Mutating a minibinder against a Streptomycetaceae carrier domain-containing protein

Target, the carrier domain-containing protein: MSDVITTLRPLVARVAQRTPDDLTADTRFAGLGSWGSLAAMRLLAAVEQSYGVQLDLRSYMKLETVGELADEIGRRLAAPTAHAG

Starting binder: SNLTPEERAELASGNKHLIRVLTKTLRKIGAAIKRNRKEPGKKRAAAKLAKIFKGIDRIVKAAEKNPGERMTEAQEAYLDSLGHGALYLFFNN

The predicted pose of the binder on its target:
């Protein structure tokens, strides 16, 4: 079973143009030098594509660290959408 | 350009997903504009959001017209000019 943080790090690294080894759960997006509105939107697109989830945009924009995003992805993977259609 | 067919297909797929995210962003900004226009003292914020809406909307429309093309440097610079978390600030204020 893949841990979300392990699969998320390379996605964040690609968007931020960083090595995955430079990233931890405590890494702040705002501290990544190249991080702006485009990077945030590209990451959201990559996350939704890679994990097959849809994140709430308001909630996503409030997340500050890689670990917080991993937790939110994990919650979405565990929460089926059976009644929403 | 030097993209392989596989790289071009990946770009087109990535652009489709980015357009979806930008369209969600436009809906949220549109709602925020409507709310702020109704409140005294928030007309300046509504005008600022309307400017951002127009800028993002132009990018979405261009991308929908040419879905397999890379964003231009000007389009990327515009989106990045919204600053670190600029949309976050607008959605939380």
């Amino acid at each position: 079973m893949s841990d979300v943080i392990t699969t998320l790090r390379p996605l964040v690294a690609r968007v931020a143009q960083r090595t995955p080894d430079d990233l931890t759960a405590d890494t702040r997006f705002a501290g990544l030098g190249s991080w702006g509105s485009l990077a945030a939107m590209r990451l959201l697109a990559a996350v939704e594509q890679s994990y097959g989830v849809q994140l709430d945009l308001r909630s996503y924009m409030k997340l500050e660290t890689v670990g917080e995003l991993a937790d939110e992805i994990g919650r979405r993977l565990a929460a089926p959408t059976a009644h929403a259609g | 350009s030097n993209l392989t067919p596989e790289e071009r297909a990946e770009l087109a797929s990535g652009n489709k997903h980015l357009i979806r995210v930008l369209t969600k962003t436009l809906r949220k900004i549109g709602a925020a504009i409507k709310r702020n226009r109704k409140e005294p003292g928030k007309k300046r914020a509504a005008a600022k959001l309307a400017k951002i809406f127009k800028g993002i909307d132009r990018i979405v429309k261009a991308a929908e017209k040419n879905p397999g093309e890379r964003m231009t440097e000007a389009q990327e610079a515009y989106l990045d000019s919204l600053g670190h978390g600029a949309l976050y600030l607008f959605f939380n204020n």

All structures and binding outcomes here are computed predictions, with no experiment behind them.

Problem. Our first step is L79I, in the binder's helix 3. Claim: this variant is a better binder than the start. Agree or disagree?

Solution. Disagree; predicted binding is about equal. L79 rests against target L38, and isoleucine keeps that contact while also reaching target S37. These similar hydrophobic side chains seem interchangeable here, and we keep L79.

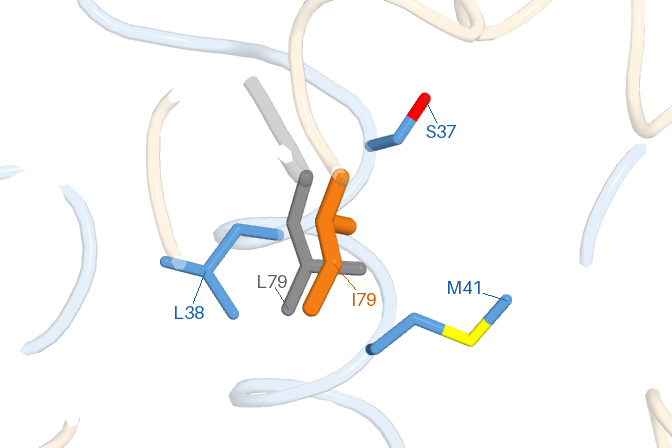
L79I beside target S37, L38 and M41, with the old side chain gray, the new one orange and target residues blue. Each close-up shows one of several predicted models, with close polar atoms joined by dashes; some don't hold up in repeat predictions, and the text doesn't count them.

Problem. Would N92L, near the end of helix 3, be a gain or a loss for binding?

Solution. Neither, as modelled. N92 only grazes target R58 and K62. Leucine leans on K62 and its backbone hydrogen-bonds to R58, but these added contacts bring no clear benefit, so N92 stays.

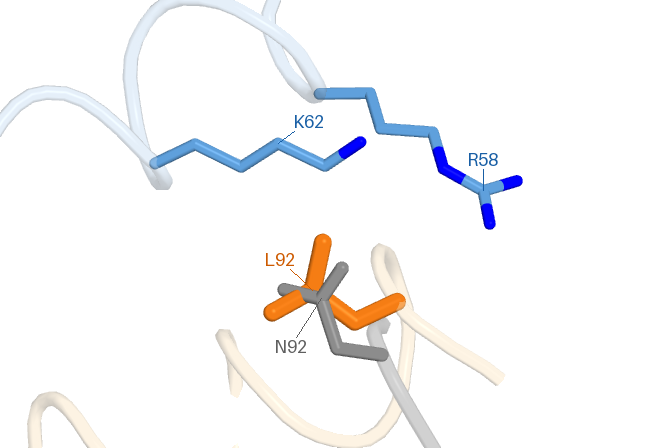
N92L beside target R58 and K62.

Problem. Does S13A, in helix 1, weaken or strengthen binding?

Solution. It weakens predicted binding, and we keep serine. The alanine variant cannot be placed reliably on the target. Since S13 has no stable target contact in this design, the contacts do not explain the loss.

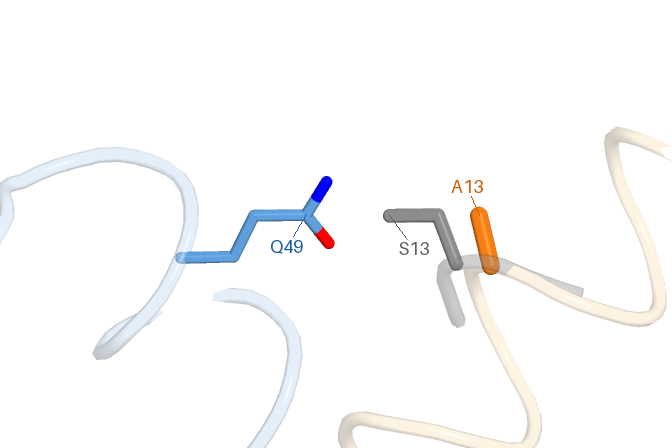
S13A near target Q49.

Problem. What would you expect F91L, in helix 3, to do to binding, if anything?

Solution. Probably nothing; the prediction is about level. F91 lies against target L57, whereas leucine meets target M61. Elsewhere, binder L18 loses its contact with target R42, and binder D80 its hydrogen bond to the backbone of target L38. The changes may offset one another, and F91 stays.

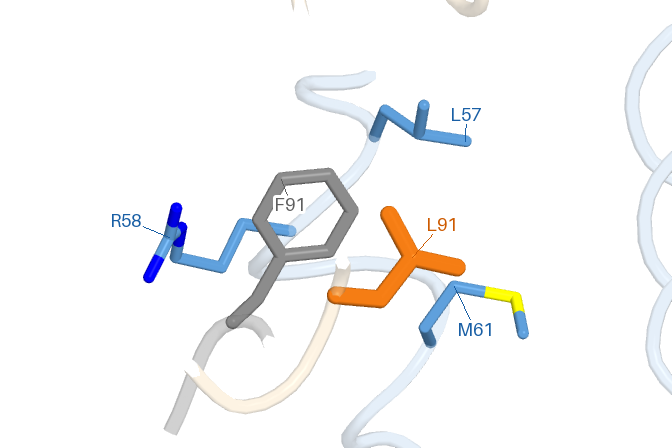
F91L beside target L57, R58 and M61.

Problem. Claim: T25L, in helix 1, improves on the starting binder. Agree or disagree?

Solution. Agree, it is predicted to bind better. T25 only brushes target M41 and L57, while leucine packs against L57. A longer, fully nonpolar side chain plausibly suits this hydrophobic patch. Binder D80 also gains a backbone hydrogen bond with target S37, although binder F91 leaves L57. We carry T25L forward.

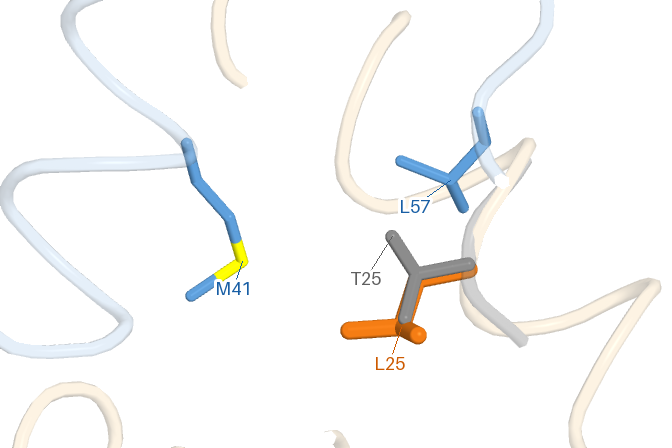
T25L beside target M41 and L57.

Problem. Would D80M, in helix 3, be a gain or a loss?

Solution. A predicted loss, so D80 stays. Methionine still touches target L38 but gives up the backbone hydrogen bond with target S37. Binder L22 and E76 also lose their packing against target M41 and L38, respectively. A short polar residue may fit better here, where a target helix begins and exposes its backbone.

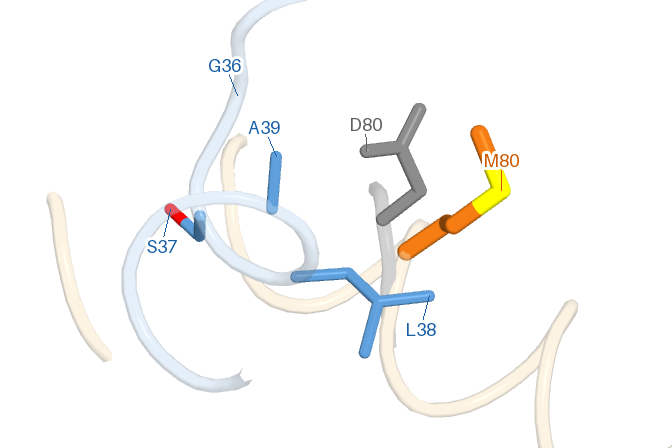
D80M beside target G36, S37, L38 and A39.

Problem. Does D80H weaken or strengthen binding?

Solution. It greatly weakens modelled binding and is set aside. Aspartate engages target S37 and L38, but with histidine no dependable pose emerges. Polarity alone seems insufficient: both replacements suggest that aspartate's small size or negative charge matters.

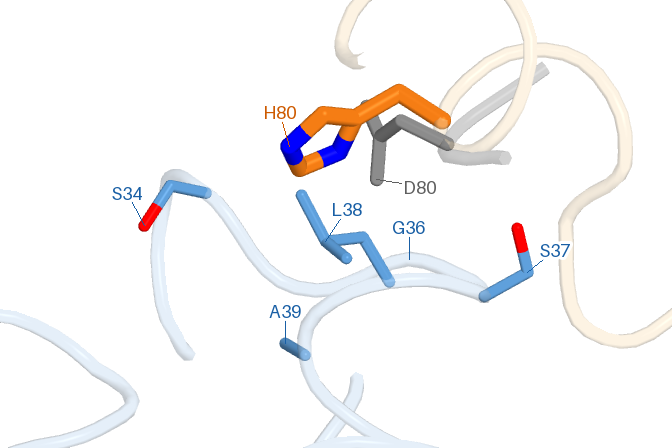
D80H near target S34, G36, S37, L38 and A39.

Problem. What do you expect from K24F, in helix 1?

Solution. Probably much weaker binding, according to the prediction. K24 forms a salt bridge with target E48, which an uncharged aromatic ring cannot do. That may be why the variant has no convincing placement on the target. We keep lysine.

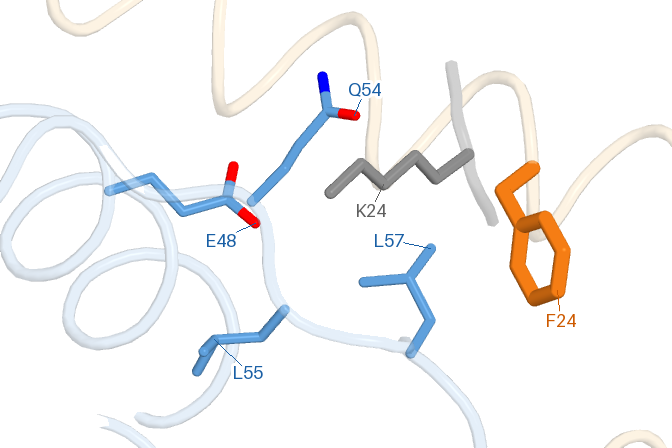
K24F beside target E48, Q54, L55 and L57.

Problem. Claim: the S13T variant binds better than the best design so far. Agree or disagree?

Solution. Disagree; it is computed to be about equal, and S13 stays. Neither residue holds a steady contact with the target. Since threonine is tolerated and alanine fares worse, a hydroxyl group may be useful at this position.

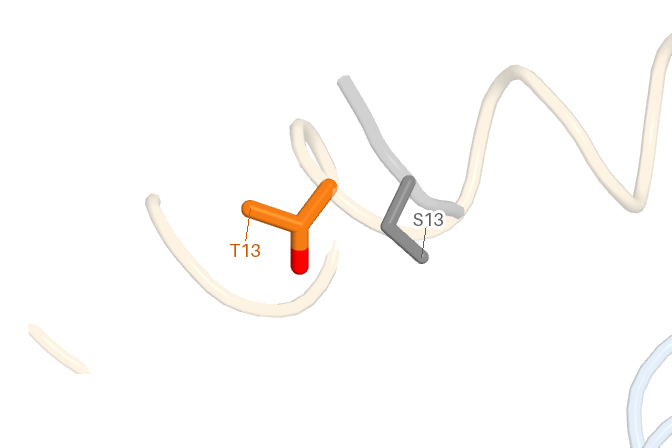
S13T, with the old binder laid onto the new pose and no target residue close enough to draw.

Problem. Would K24N/S81T, in helices 1 and 3, be a gain or a loss?

Solution. A loss in predicted binding, so we take neither mutation. Asparagine gives up the salt bridge to target E48, while position 81 makes no lasting contact with either side chain. Binder F91 gains a backbone hydrogen bond with target R58, and binder D80 loses its own with target S37. The missing positive charge is the likely cause, in line with K24F, though this step cannot separate the two mutations.

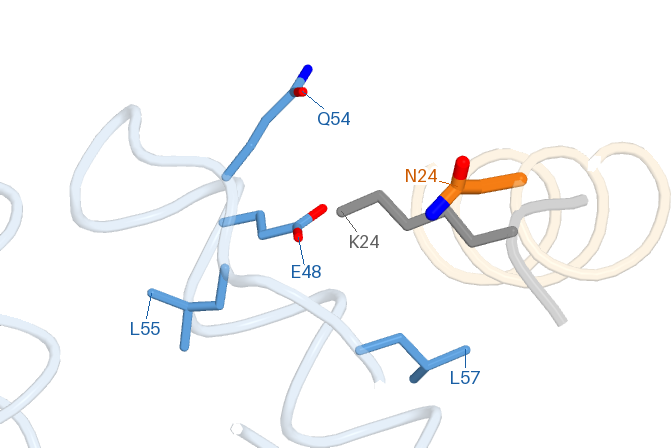
K24N beside target E48, Q54, L55 and L57.

Problem. Does L18R, in helix 1, weaken or strengthen binding?

Solution. It weakens predicted binding sharply, and L18 stays. Leucine nestles against target M41 and R42, whereas the arginine variant finds no trustworthy pose. Arginine probably disrupts nonpolar packing while bringing a positive charge next to R42.

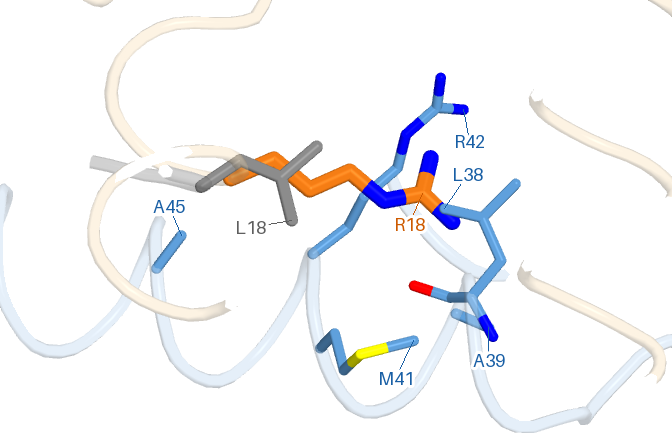
L18R laid onto the earlier design's pose, near target L38, M41, R42 and A45.

Problem. Tell me what you would expect G14R, in helix 1, to do to binding.

Solution. Probably strengthen it, and the predicted gain is large. Binder G14 has no regular target contact, and the new arginine lies near the target's own R14. Like charges ordinarily repel, so this contact does not account for the gain. Arginine does favor a helix more than glycine, which might steady the binder. We carry G14R forward with T25L.

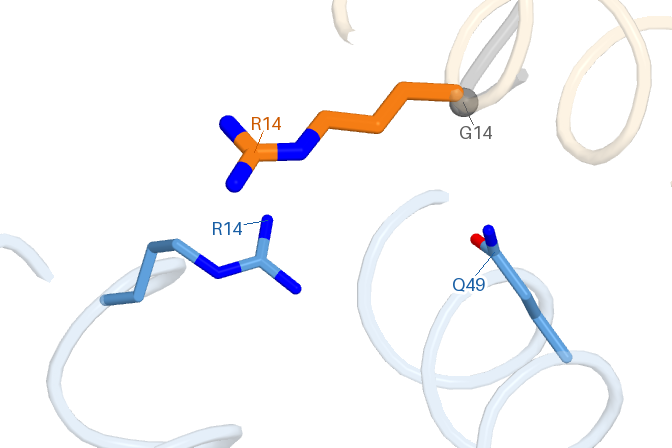
Binder G14R near target R14 and Q49.

Problem. Claim: L82Q/H84W, in helix 3, beats the best design so far. Agree or disagree?

Solution. Disagree; the predictions are about equal. H84 hardly reaches target W35, while tryptophan lies across target S37, A40, Y60 and M61. Glutamine drops L82's faint contact with S37, and binder G83 loses its backbone hydrogen bond to that serine. Gains and losses may cancel, and neither mutation is kept.

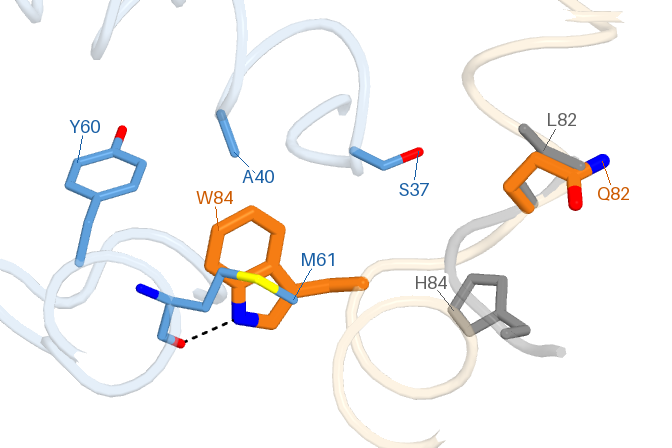
L82Q/H84W near target S37, A40, Y60 and M61, with the old binder laid onto the new pose.

Problem. Would H17R, in helix 1, be a gain or a loss?

Solution. A large computed loss. H17 sits against target A45 and Q49. Arginine retains only Q49, and binder S13 loses a hydrogen bond to Q49 that is present in the best design so far. The compact ring probably fits over the small alanine better than a long charged chain does. H17 stays.

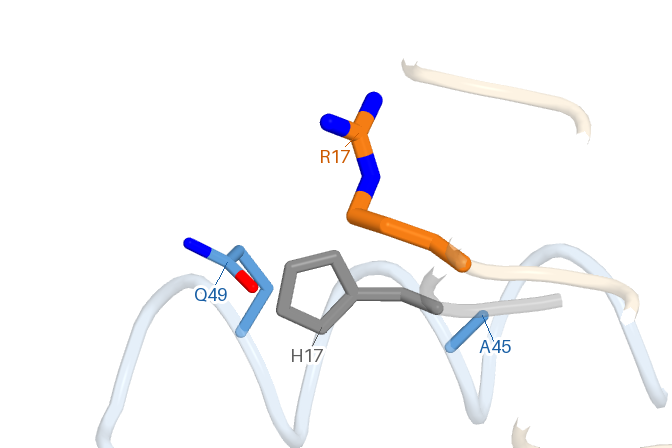
H17R beside target A45 and Q49.

Problem. Does K24R/G83L, in helices 1 and 3, weaken or strengthen binding?

Solution. It strengthens predicted binding. Arginine preserves the salt bridge to target E48, touches target Q54 and hydrogen-bonds to the backbone of target L55. Leucine trades glycine's backbone hydrogen bond with target S37 for packing against target S37, L38 and M41. Binder F90 gains packing and a backbone hydrogen bond with target R58, while binder L79 loses a backbone hydrogen bond with S37. Longer reach at 24 and better filling at 83 could each help, but neither is tested alone. We carry both forward.

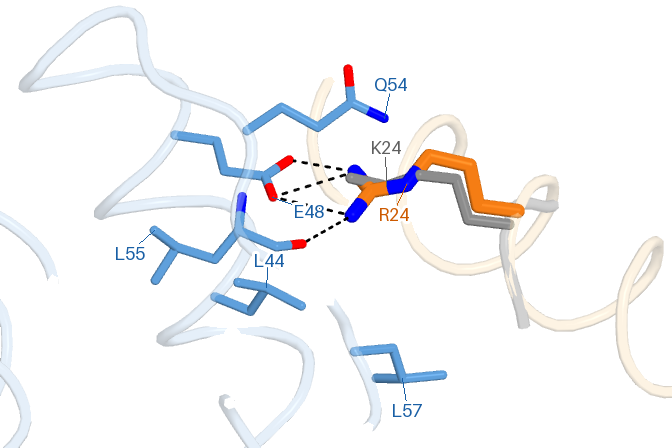
K24R beside target L44, E48, Q54, L55 and L57.

Problem. What, if anything, should L25V/K28E in helix 1 do to binding?

Solution. Probably nothing; modelled binding is about the same. Valine keeps leucine's contact with target L57, while glutamate largely gives up lysine's contact with it. A smaller nonpolar residue at 25 seems adequate, at least in this pairing. Neither mutation is adopted.

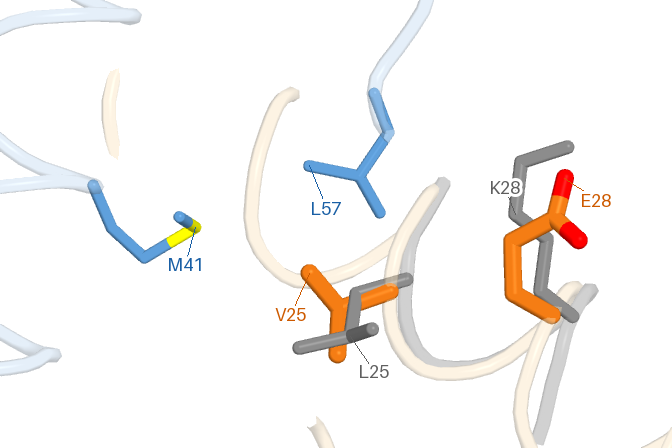
L25V/K28E near target M41 and L57.

Problem. Claim: K28F gives a better binder than the best design so far. Agree or disagree?

Solution. Disagree; expected binding is about equal. Lysine and phenylalanine both rest on target L57, and binder F90 loses its backbone hydrogen bond with target R58. Position 28 appears tolerant of quite different side chains, and K28 stays.

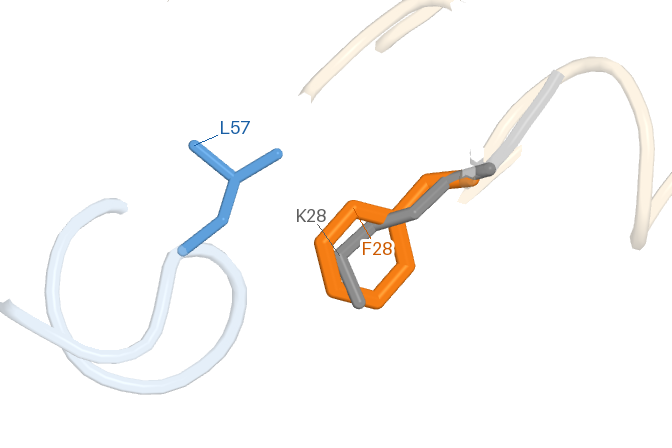
K28F beside target L57.

The best design overall carries G14R/K24R/T25L/G83L. Its interface is confidently modelled, and it is predicted to bind far better than the start.

Final binder: SNLTPEERAELASRNKHLIRVLTRLLRKIGAAIKRNRKEPGKKRAAAKLAKIFKGIDRIVKAAEKNPGERMTEAQEAYLDSLLHGALYLFFNN

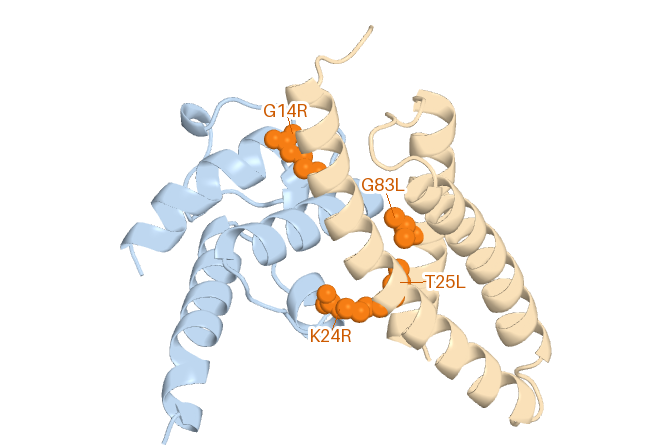
The final complex, with the target pale blue, the binder pale orange and side chains that differ from the start as orange spheres.

So what does this target want? On binder helix 1, the predictions favor nonpolar residues at 18, 21, 22 and 25, covering target M41, L44, A45 and L57. Around them they favor histidine at 17 against target A45 and Q49, a positive side chain at 24 for target E48, and, for less clear reasons, arginine at 14 and a hydroxyl at 13.

On helix 3, they favor aspartate at 80 against the backbone of target S37 and L38, and leucine at 83, tested only together with R24. Binder E76 pairs with target R42, binder L79 covers target L38, and binder L87, F90 and F91 cover target R58 and M61.

The predictions argue against arginine at 17 or 18, alanine at 13, methionine or histidine at 80, and removing the positive charge at 24. Extra contacts at 84 or 92 bring no evident gain in the variants tried, so touching more of the target is not enough by itself.